# A nanobody against the protein component of ribonuclease P

The target is the protein component of ribonuclease P from Pseudomonadota, part of the enzyme that trims the 5′ ends of precursor tRNAs.

Target sequence: MPGPAADAQTGHRPQGFPIRLRLTRAADFEAVFKQGRRSADRLFTVLYRPSGFEHSRLGMTTSAKRLRTAVARNRVRRQVRESFRQGGIRDLGLDIVVLVRETAATATNADIRSSLAGHWRRLQRDMLPQS

The binder is a 125-residue nanobody, numbered sequentially rather than by an antibody scheme.

Starting sequence: EVQLLESGGGLVQPGGSLRLSCAASGRTSDIYSIGWFRQAPGKGREFVATIFWSNGNAYYGDSVKGRFTISRDNSKNTAYLQMNSLRAEDTAVYYCAARSASKWRSSDPGKYDYWGQGTQVTVSS

Backbone model:
């Protein structure tokens, strides 16, 4: 009984988070953990490496032990996805894993956005040299 | 190992055009991006443009936006810098440089792993 419900392209939101932008395979996560560069702050650790594709891909790790409620996990995931979409990093060709720290559960949406924007600026400075 | 060879420099009048080439050889499948830098007499090295190898996306330094275009031909392992509307202040030695996917973890952020020897561009009346 092949998994009819597991199709990530159910596409209920055309500007959402399509599957080609998702890091889903365990091997791809493992490569980022082993070979990625690291940017960290109070709310997130961001790991990143070249993807080999024309675009960046986003993976996230959350856990019930760090984010106890589904509401908290879904809020943070939504903020990370929205920030990735707007952060100017999609065209840098990076596989990116966002490790969500426990402190993000009680952070405001504004703090989360500010933290992620800071991470994206650091990735951009790595990838796009400044004069 | 990646080797880079610039060509196409020369003398040109203000308002003129010039096209630089950066031919890559060796382990060219390891190239993540190619960048162009320039160094004018008495100045530090300045970022000019970069192109990402897998998608062709290009980014430019503020001083050259709208005048310079970087492009690539992956079948020839070559990046190009088309320089239009040249000015005296564009006079410099132009270097191409490559970032390597295999050196990602061991290189400092923002550094390029391989460098060409440079080609002179002189803009004078």
């Amino acid at each position: 009984m092949p998994g009819p419900a597991a199709d990530a392209q159910t596409g209920h939101r055309p500007q959402g988070f399509p599957i080609r932008l998702r890091l889903t395979r365990a091997a791809d996560f493992e490569a980022v953990f082993k070979q990625g560069r690291r940017s960290a702050d109070r709310l997130f650790t961001v790991l990143y490496r070249p993807s080999g594709f024309e675009h960046s891909r986003l993976g996230m790790t959350t856990s019930a032990k760090r984010l106890r409620t589904a509401v908290a996990r879904n809020r943070v995931r939504r903020q990370v996805r929205e920030s990735f979409r707007q952060g100017g990093i999609r065209d840098l060709g990076l596989d990116i894993v966002v490790l969500v720290r426990e402190t993000a559960a009680t952070a405001t949406n504004a703090d989360i956005r500010s933290s992620l924007a800071g991470h994206w600026r650091r990735l951009q400075r790595d990838m796009l040299p400044q004069s | 190992e990646v080797q880079l060879l610039e060509s196409g420099g020369g003398l040109v009048q203000p308002g003129g055009s010039l096209r630089l080439s950066c031919a890559a050889s060796g382990r060219t499948s390891d190239i993540y991006s190619i960048g162009w830098f320039r160094q004018a007499p008495g100045k530090g090295r300045e970022f000019v443009a970069t192109i990402f190898w897998s998608n062709g996306n290009a980014y430019y330094g503020d001083s050259v936006k709208g005048r310079f275009t970087i492009s690539r031909d992956n079948s020839k392992n070559t990046a190009y810098l088309q320089m239009n509307s040249l000015r005296a202040e564009d006079t410099a030695v132009y270097y191409c440089a490559a970032r390597s996917a295999s050196k990602w973890r061991s290189s400092d952020p923002g550094k390029y792993d391989y460098w060409g020897q440079g080609t002179q561009v002189t803009v004078s009346s």

The site on the target spans helical residues F33–Q35, D126 and M127, strand residues R37, Y48–P50 and L94, and loops around F53, L92 and P129. All structures and all changes in binding are computed, not measured. Each variant adds binder mutations to the current lead, initially the starting design.

## 1. N57S and S107T

The predicted reading of N57S with S107T is a large loss of affinity. In the lead, N57 in CDR2 hydrogen-bonds to the backbone of target D91, and the backbone of S107 in CDR3 bonds to target R37. The variant has no reliable bound model, so the cause is unresolved. Both mutations are dropped.

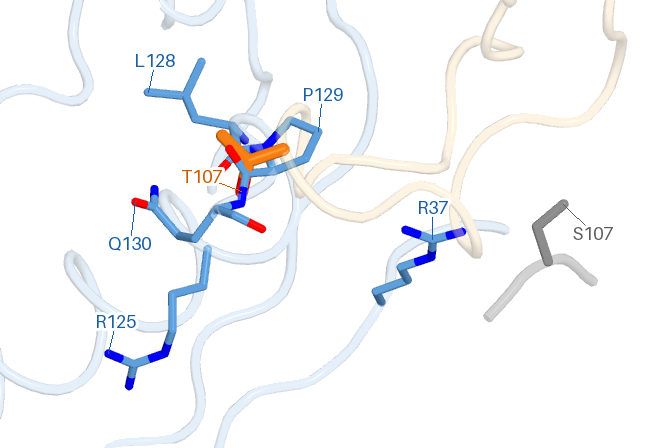
S107T overlaid on the earlier pose near target R37, R125 and L128, with the old side chain gray, the new one orange and target residues blue. Only one of the repeated predictions is pictured each time, with dashes for its possible hydrogen bonds; the text follows the consensus of the predictions, so the two can differ.

## 2. F52L and S54A

The F52L/S54A variant is expected to gain affinity. In CDR2, F52 lies against target L92, M127 and L128, whereas leucine keeps only L92. Alanine gives up the hydrogen bond from S54 to the backbone of target F53. Elsewhere, binder Y32 gains contact with target L94, and binder A101 with target P50. Smaller side chains may let neighboring loops settle closer, though neither mutation can be credited alone. This becomes the current lead.

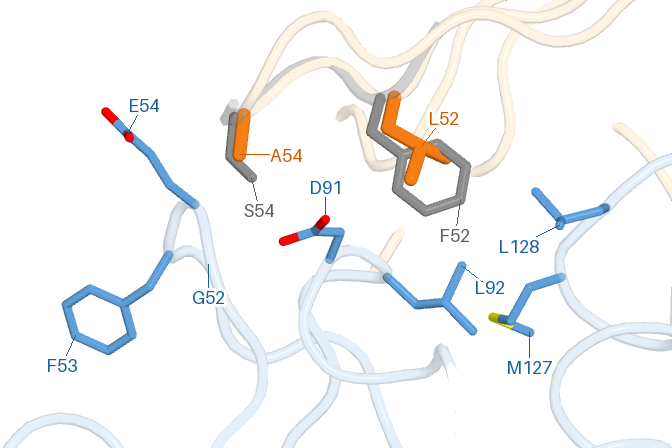
F52L and S54A beside target F53, E54, L92, M127 and L128.

## 3. A54S and A101E

Against the current lead, A54S with A101E loses heavily on predicted affinity. Binder A54 only grazes target F53 and E54, while A101 in CDR3 rests on target P50. No dependable pose emerges for the variant. Since the starting design accommodates serine at 54, the likelier problem is a charged glutamate beside the nonpolar proline. The lead stands.

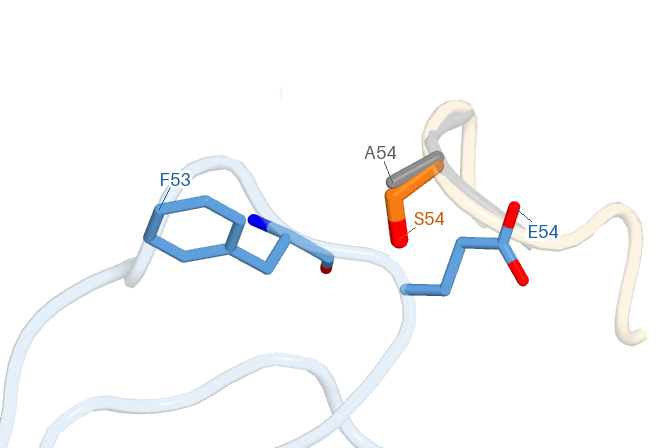
A54S overlaid on the earlier pose beside target F53 and E54.

## 4. R99K and D108P

R99K and D108P, both in CDR3, leave predicted binding essentially as it is. Lysine retains the hydrogen bond from R99 to the backbone of target D126 but loses the salt bridge to that residue. Proline preserves the backbone bond from position 108 to target R37. The salt bridge appears dispensable in this setting, but neither mutation is kept.

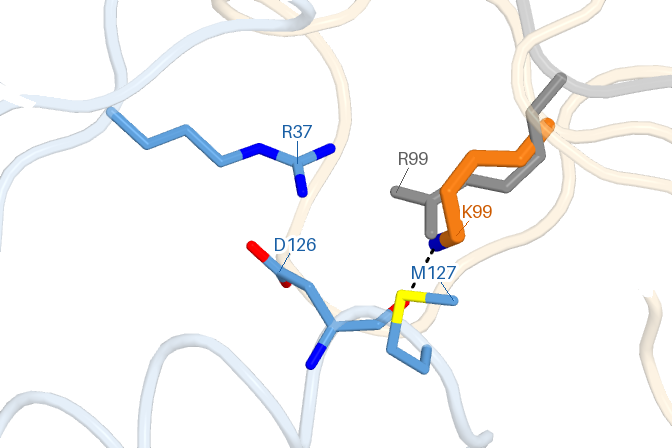
R99K near target R37, D126 and M127.

## 5. A101V and S107N

The computed consequence of A101V with S107N is weakened binding. Valine touches target P50, as alanine does. Asparagine keeps the backbone bond to target R37 but lacks the additional hydrogen bond that serine makes in this lead. That loss, or crowding by the branched valine, could account for the decline. The lead is unchanged.

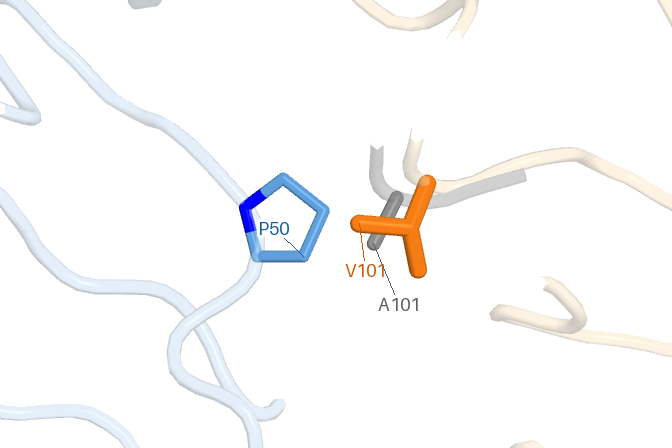
A101V beside target P50.

## 6. L52V and G110S

For L52V with G110S, the predicted verdict is detrimental. The shorter valine scarcely reaches target L92, on which leucine rests. In CDR3, G110 bonds through its backbone to target D126, whereas serine holds no stable contact, perhaps because the loop needs glycine's conformational freedom. A backbone bond to target R37 also moves from binder S107 to S106. Both mutations are discarded.

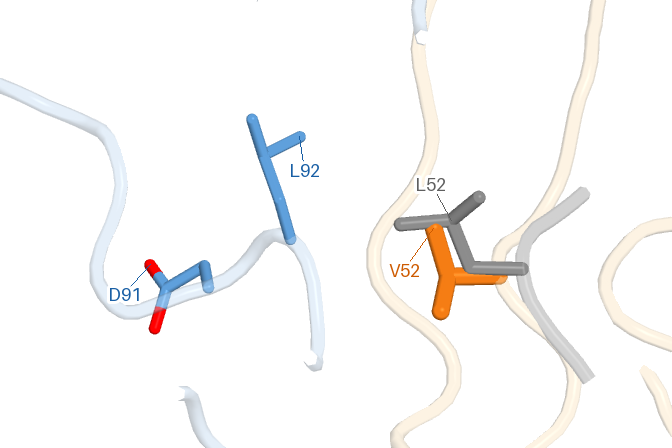
L52V near target D91 and L92.

## 7. R99F and P109W

R99F with P109W probably costs affinity, according to the prediction. Phenylalanine trades the polar bonds between R99 and target D126 for contact with target M127. In CDR3, tryptophan covers target R37 and D126, which proline only brushes. Binder G110 loses its bond to target D126, and binder Y32 and W104 lose target L94. Aromatic bulk seems a poor substitute for polar bonds here, and the lead stands.

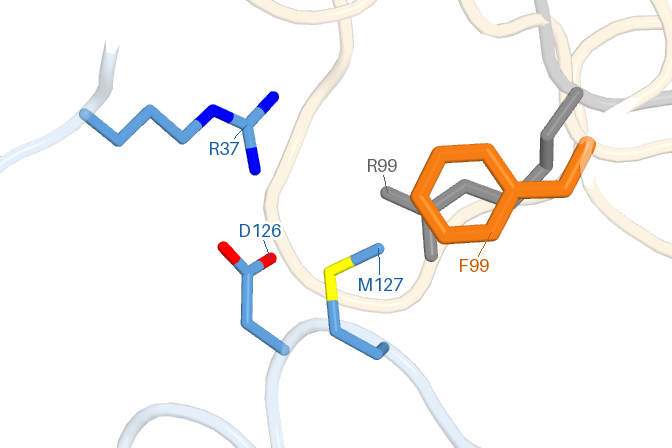
R99F near target R37, D126 and M127.

## 8. D108S and P109D

The D108S/P109D variant is predicted to gain affinity. The pair shifts an aspartate one step along CDR3. Position 108 surrenders its backbone bond to target R37, but D109 forms a salt bridge with that arginine and lies against target D126, where proline makes only glancing contact. The bridge plausibly outweighs repulsion from D126, although the mutations are not tested separately. This becomes the current lead.

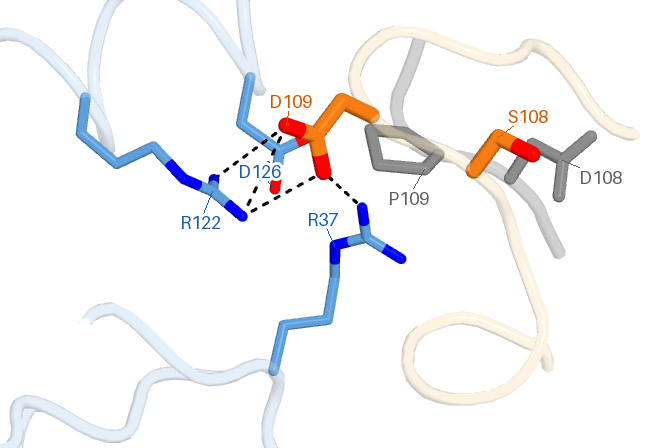
P109D and D108S near target R37, R122 and D126.

## 9. Y32W and R99D

Compared with the current lead, Y32W with R99D loses badly on modelled affinity. Y32 in CDR1 touches target P50, L94 and M127 and hydrogen-bonds to the backbone of target L92. Tryptophan loses L92 and L94 and extends toward target R37, Y48 and R49. D99 replaces attraction to target D126 with repulsion and pairs with target R37, while binder D109 loses its own bridge. The two aspartates may compete for one arginine. Neither mutation is kept.

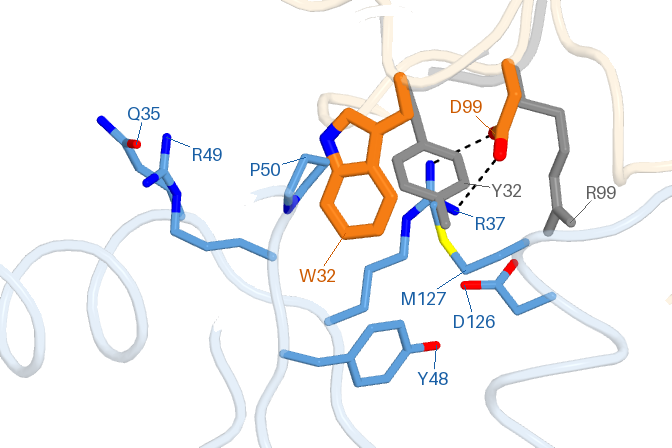
Y32W and R99D, with the old binder overlaid on the new pose, near target R37, Y48, P50, D126 and M127.

## 10. A54L and S108R

A54L and S108R leave computed binding about level. Leucine settles against target G52, F53 and E54, where alanine makes little contact, and R108 restores a backbone bond to target R37. The added contacts bring no evident benefit, suggesting that these positions are peripheral. The lead remains.

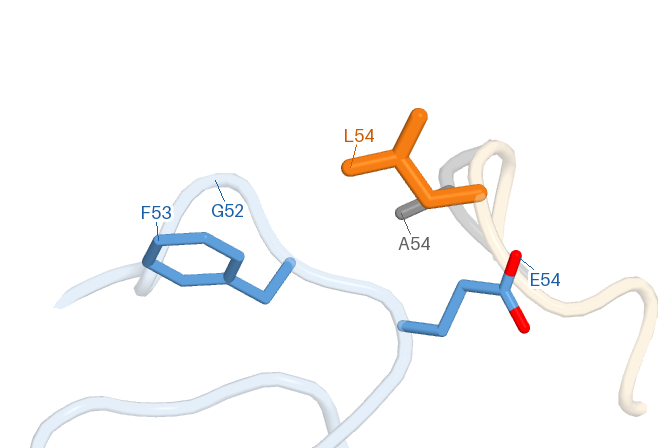
A54L beside target G52, F53 and E54.

## 11. Y32R and T50S

The expected consequence of Y32R with T50S is greatly weakened binding. No credible complex is obtained. T50 in CDR2 hardly touches target L128, so suspicion falls on exchanging the well-packed Y32 ring for a charge beside nonpolar target P50, L94 and M127. Both mutations are dropped.

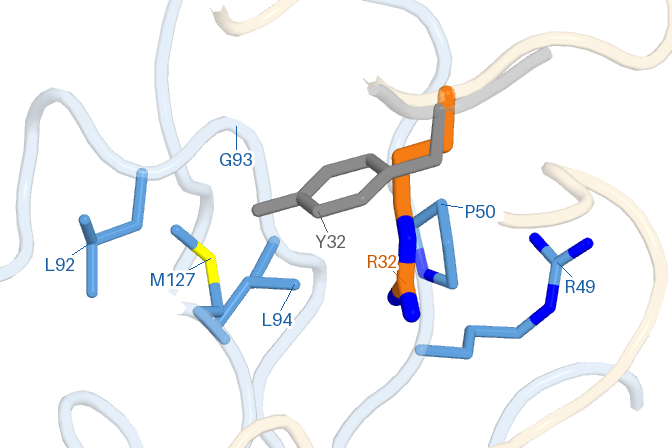
Y32R overlaid on the earlier pose near target P50, L92, L94 and M127.

## 12. R99K and D109E

R99K with D109E is judged detrimental to predicted binding. Lysine now makes neither of arginine's bonds to target D126. Glutamate stays near that like charge and touches target R37 without forming the salt bridge. Binder Y32 and W104 also lose target L94. Because R99K is tolerated in variant 4, the longer acid is a reasonable suspect, though the background differs. The lead stands.

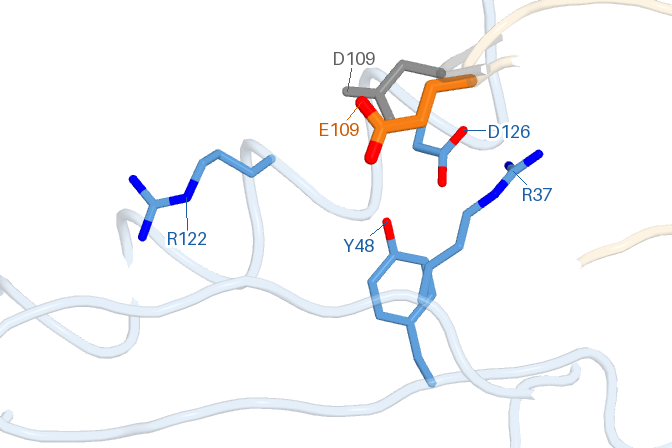
D109E near target R37, Y48, R122 and D126.

## 13. W104E and S107P

The prediction for W104E with S107P reads as a severe loss of affinity. W104 in CDR3 spreads across target G36, R37, Y48–P50 and L94, with hydrogen bonds to R37 and the Y48 backbone. Glutamate retains only a trace of contact with R37. Proline at 107 loses the backbone bond to target R37, the pose shifts, and binder D109 loses its salt bridge. Removing the broad indole surface probably unseats the loop. The variant is set aside.

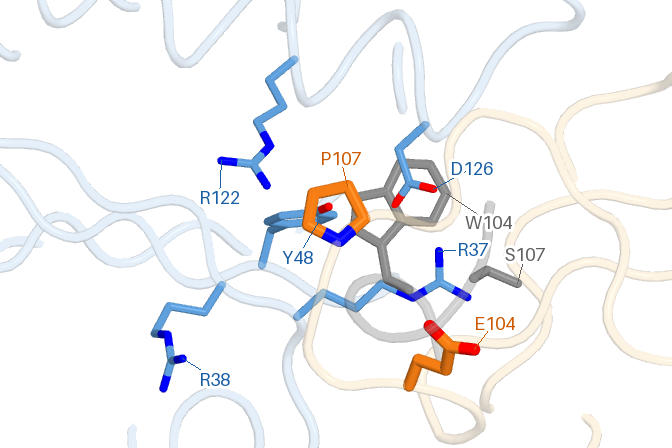
W104E and S107P, with the old binder overlaid on the new pose, near target R37, R38, Y48 and D126.

## 14. Y32R and T50Y

The Y32R/T50Y variant is expected to lose much of the lead's affinity. As in variant 11, no trustworthy pose is found. The same result with either a small or a large residue at binder position 50 points to the shared Y32R, which removes the ring lying on target P50, L94 and M127. The lead is retained.

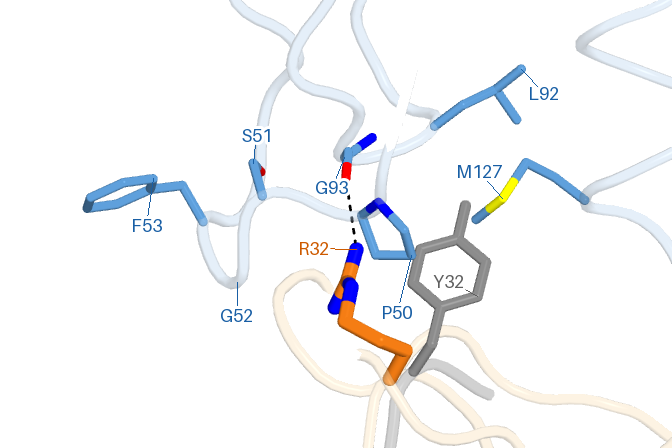
Y32R near target P50, F53, L92 and M127.

## 15. L52Y and R105Y

Against the current lead, L52Y with R105Y falls far behind on predicted affinity. L52 touches target L92 and M127 in this lead, but tyrosine keeps only M127. R105 in CDR3 hydrogen-bonds to the backbones of target F33 and K34, whereas its replacement merely rests on target Q35. Arginine's flexible, donor-rich side chain probably suits this helix end better, but either mutation could be responsible. Neither is kept.

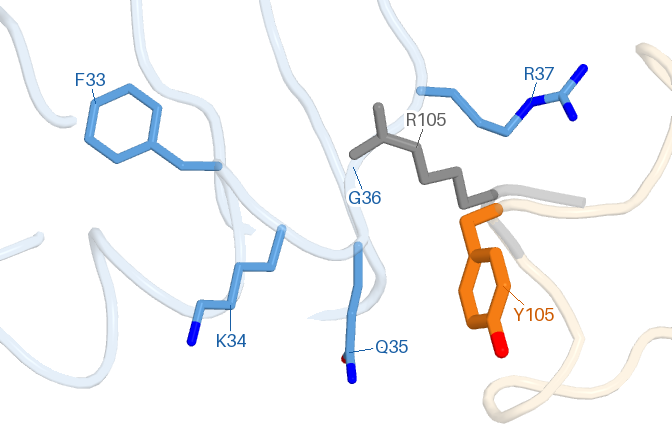
R105Y beside target F33, K34, Q35, G36 and R37.

## 16. W104E and D109Y

W104E and D109Y sharply weaken modelled binding. Glutamate at 104 holds no lasting contact with the target. Y109 touches target R37 and D126 and bonds to the backbone of target R38, but cannot form a salt bridge. A second large loss involving W104E supports a central role for the tryptophan, and the lead stands.

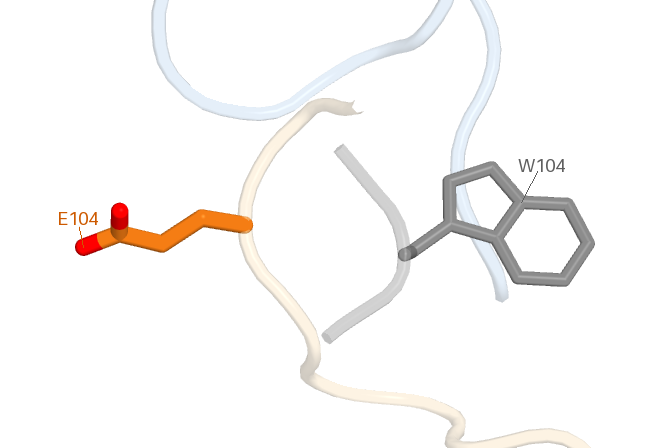
W104E, with the old binder overlaid on the new pose and no target residue close enough to be drawn.

## What the target asks of a binder

The best design is variant 8, carrying F52L, S54A, D108S and P109D. Its interface is modelled with confidence, and its predicted binding is far better than that of the starting design.

Final sequence: EVQLLESGGGLVQPGGSLRLSCAASGRTSDIYSIGWFRQAPGKGREFVATILWANGNAYYGDSVKGRFTISRDNSKNTAYLQMNSLRAEDTAVYYCAARSASKWRSSSDGKYDYWGQGTQVTVSS

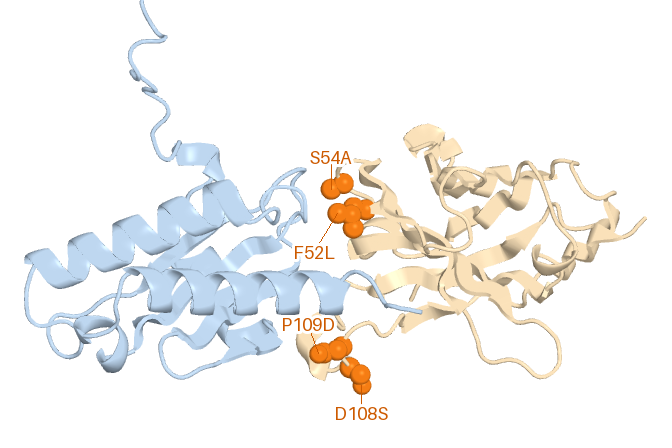
The final complex, with the target pale blue, the binder pale orange and side chains that differ from the start as orange spheres.

The predictions favor an aromatic core, with binder Y32 on target P50, L94 and M127 and binder W104 across target R37 and Y48–P50. Nearby, they favor leucine at binder position 52, against target L92, and a small alanine at 101. Binder F37, F47 and Y112 surround target P129, although their importance is untested.

Among polar contacts, the predictions favor an aspartate at binder 109 for target R37, an arginine at 99 for target D126, and an arginine at 105 for the backbone of target F33 and K34. Binder S107 and G110 supply backbone bonds, while positions 54 and 108 appear more permissive.

Because every variant pairs two mutations, these preferences are inferences. On that basis, the predictions argue against charges at binder positions 32, 101 and 104, an acid or aromatic ring at 99, and larger side chains at 109 and 110.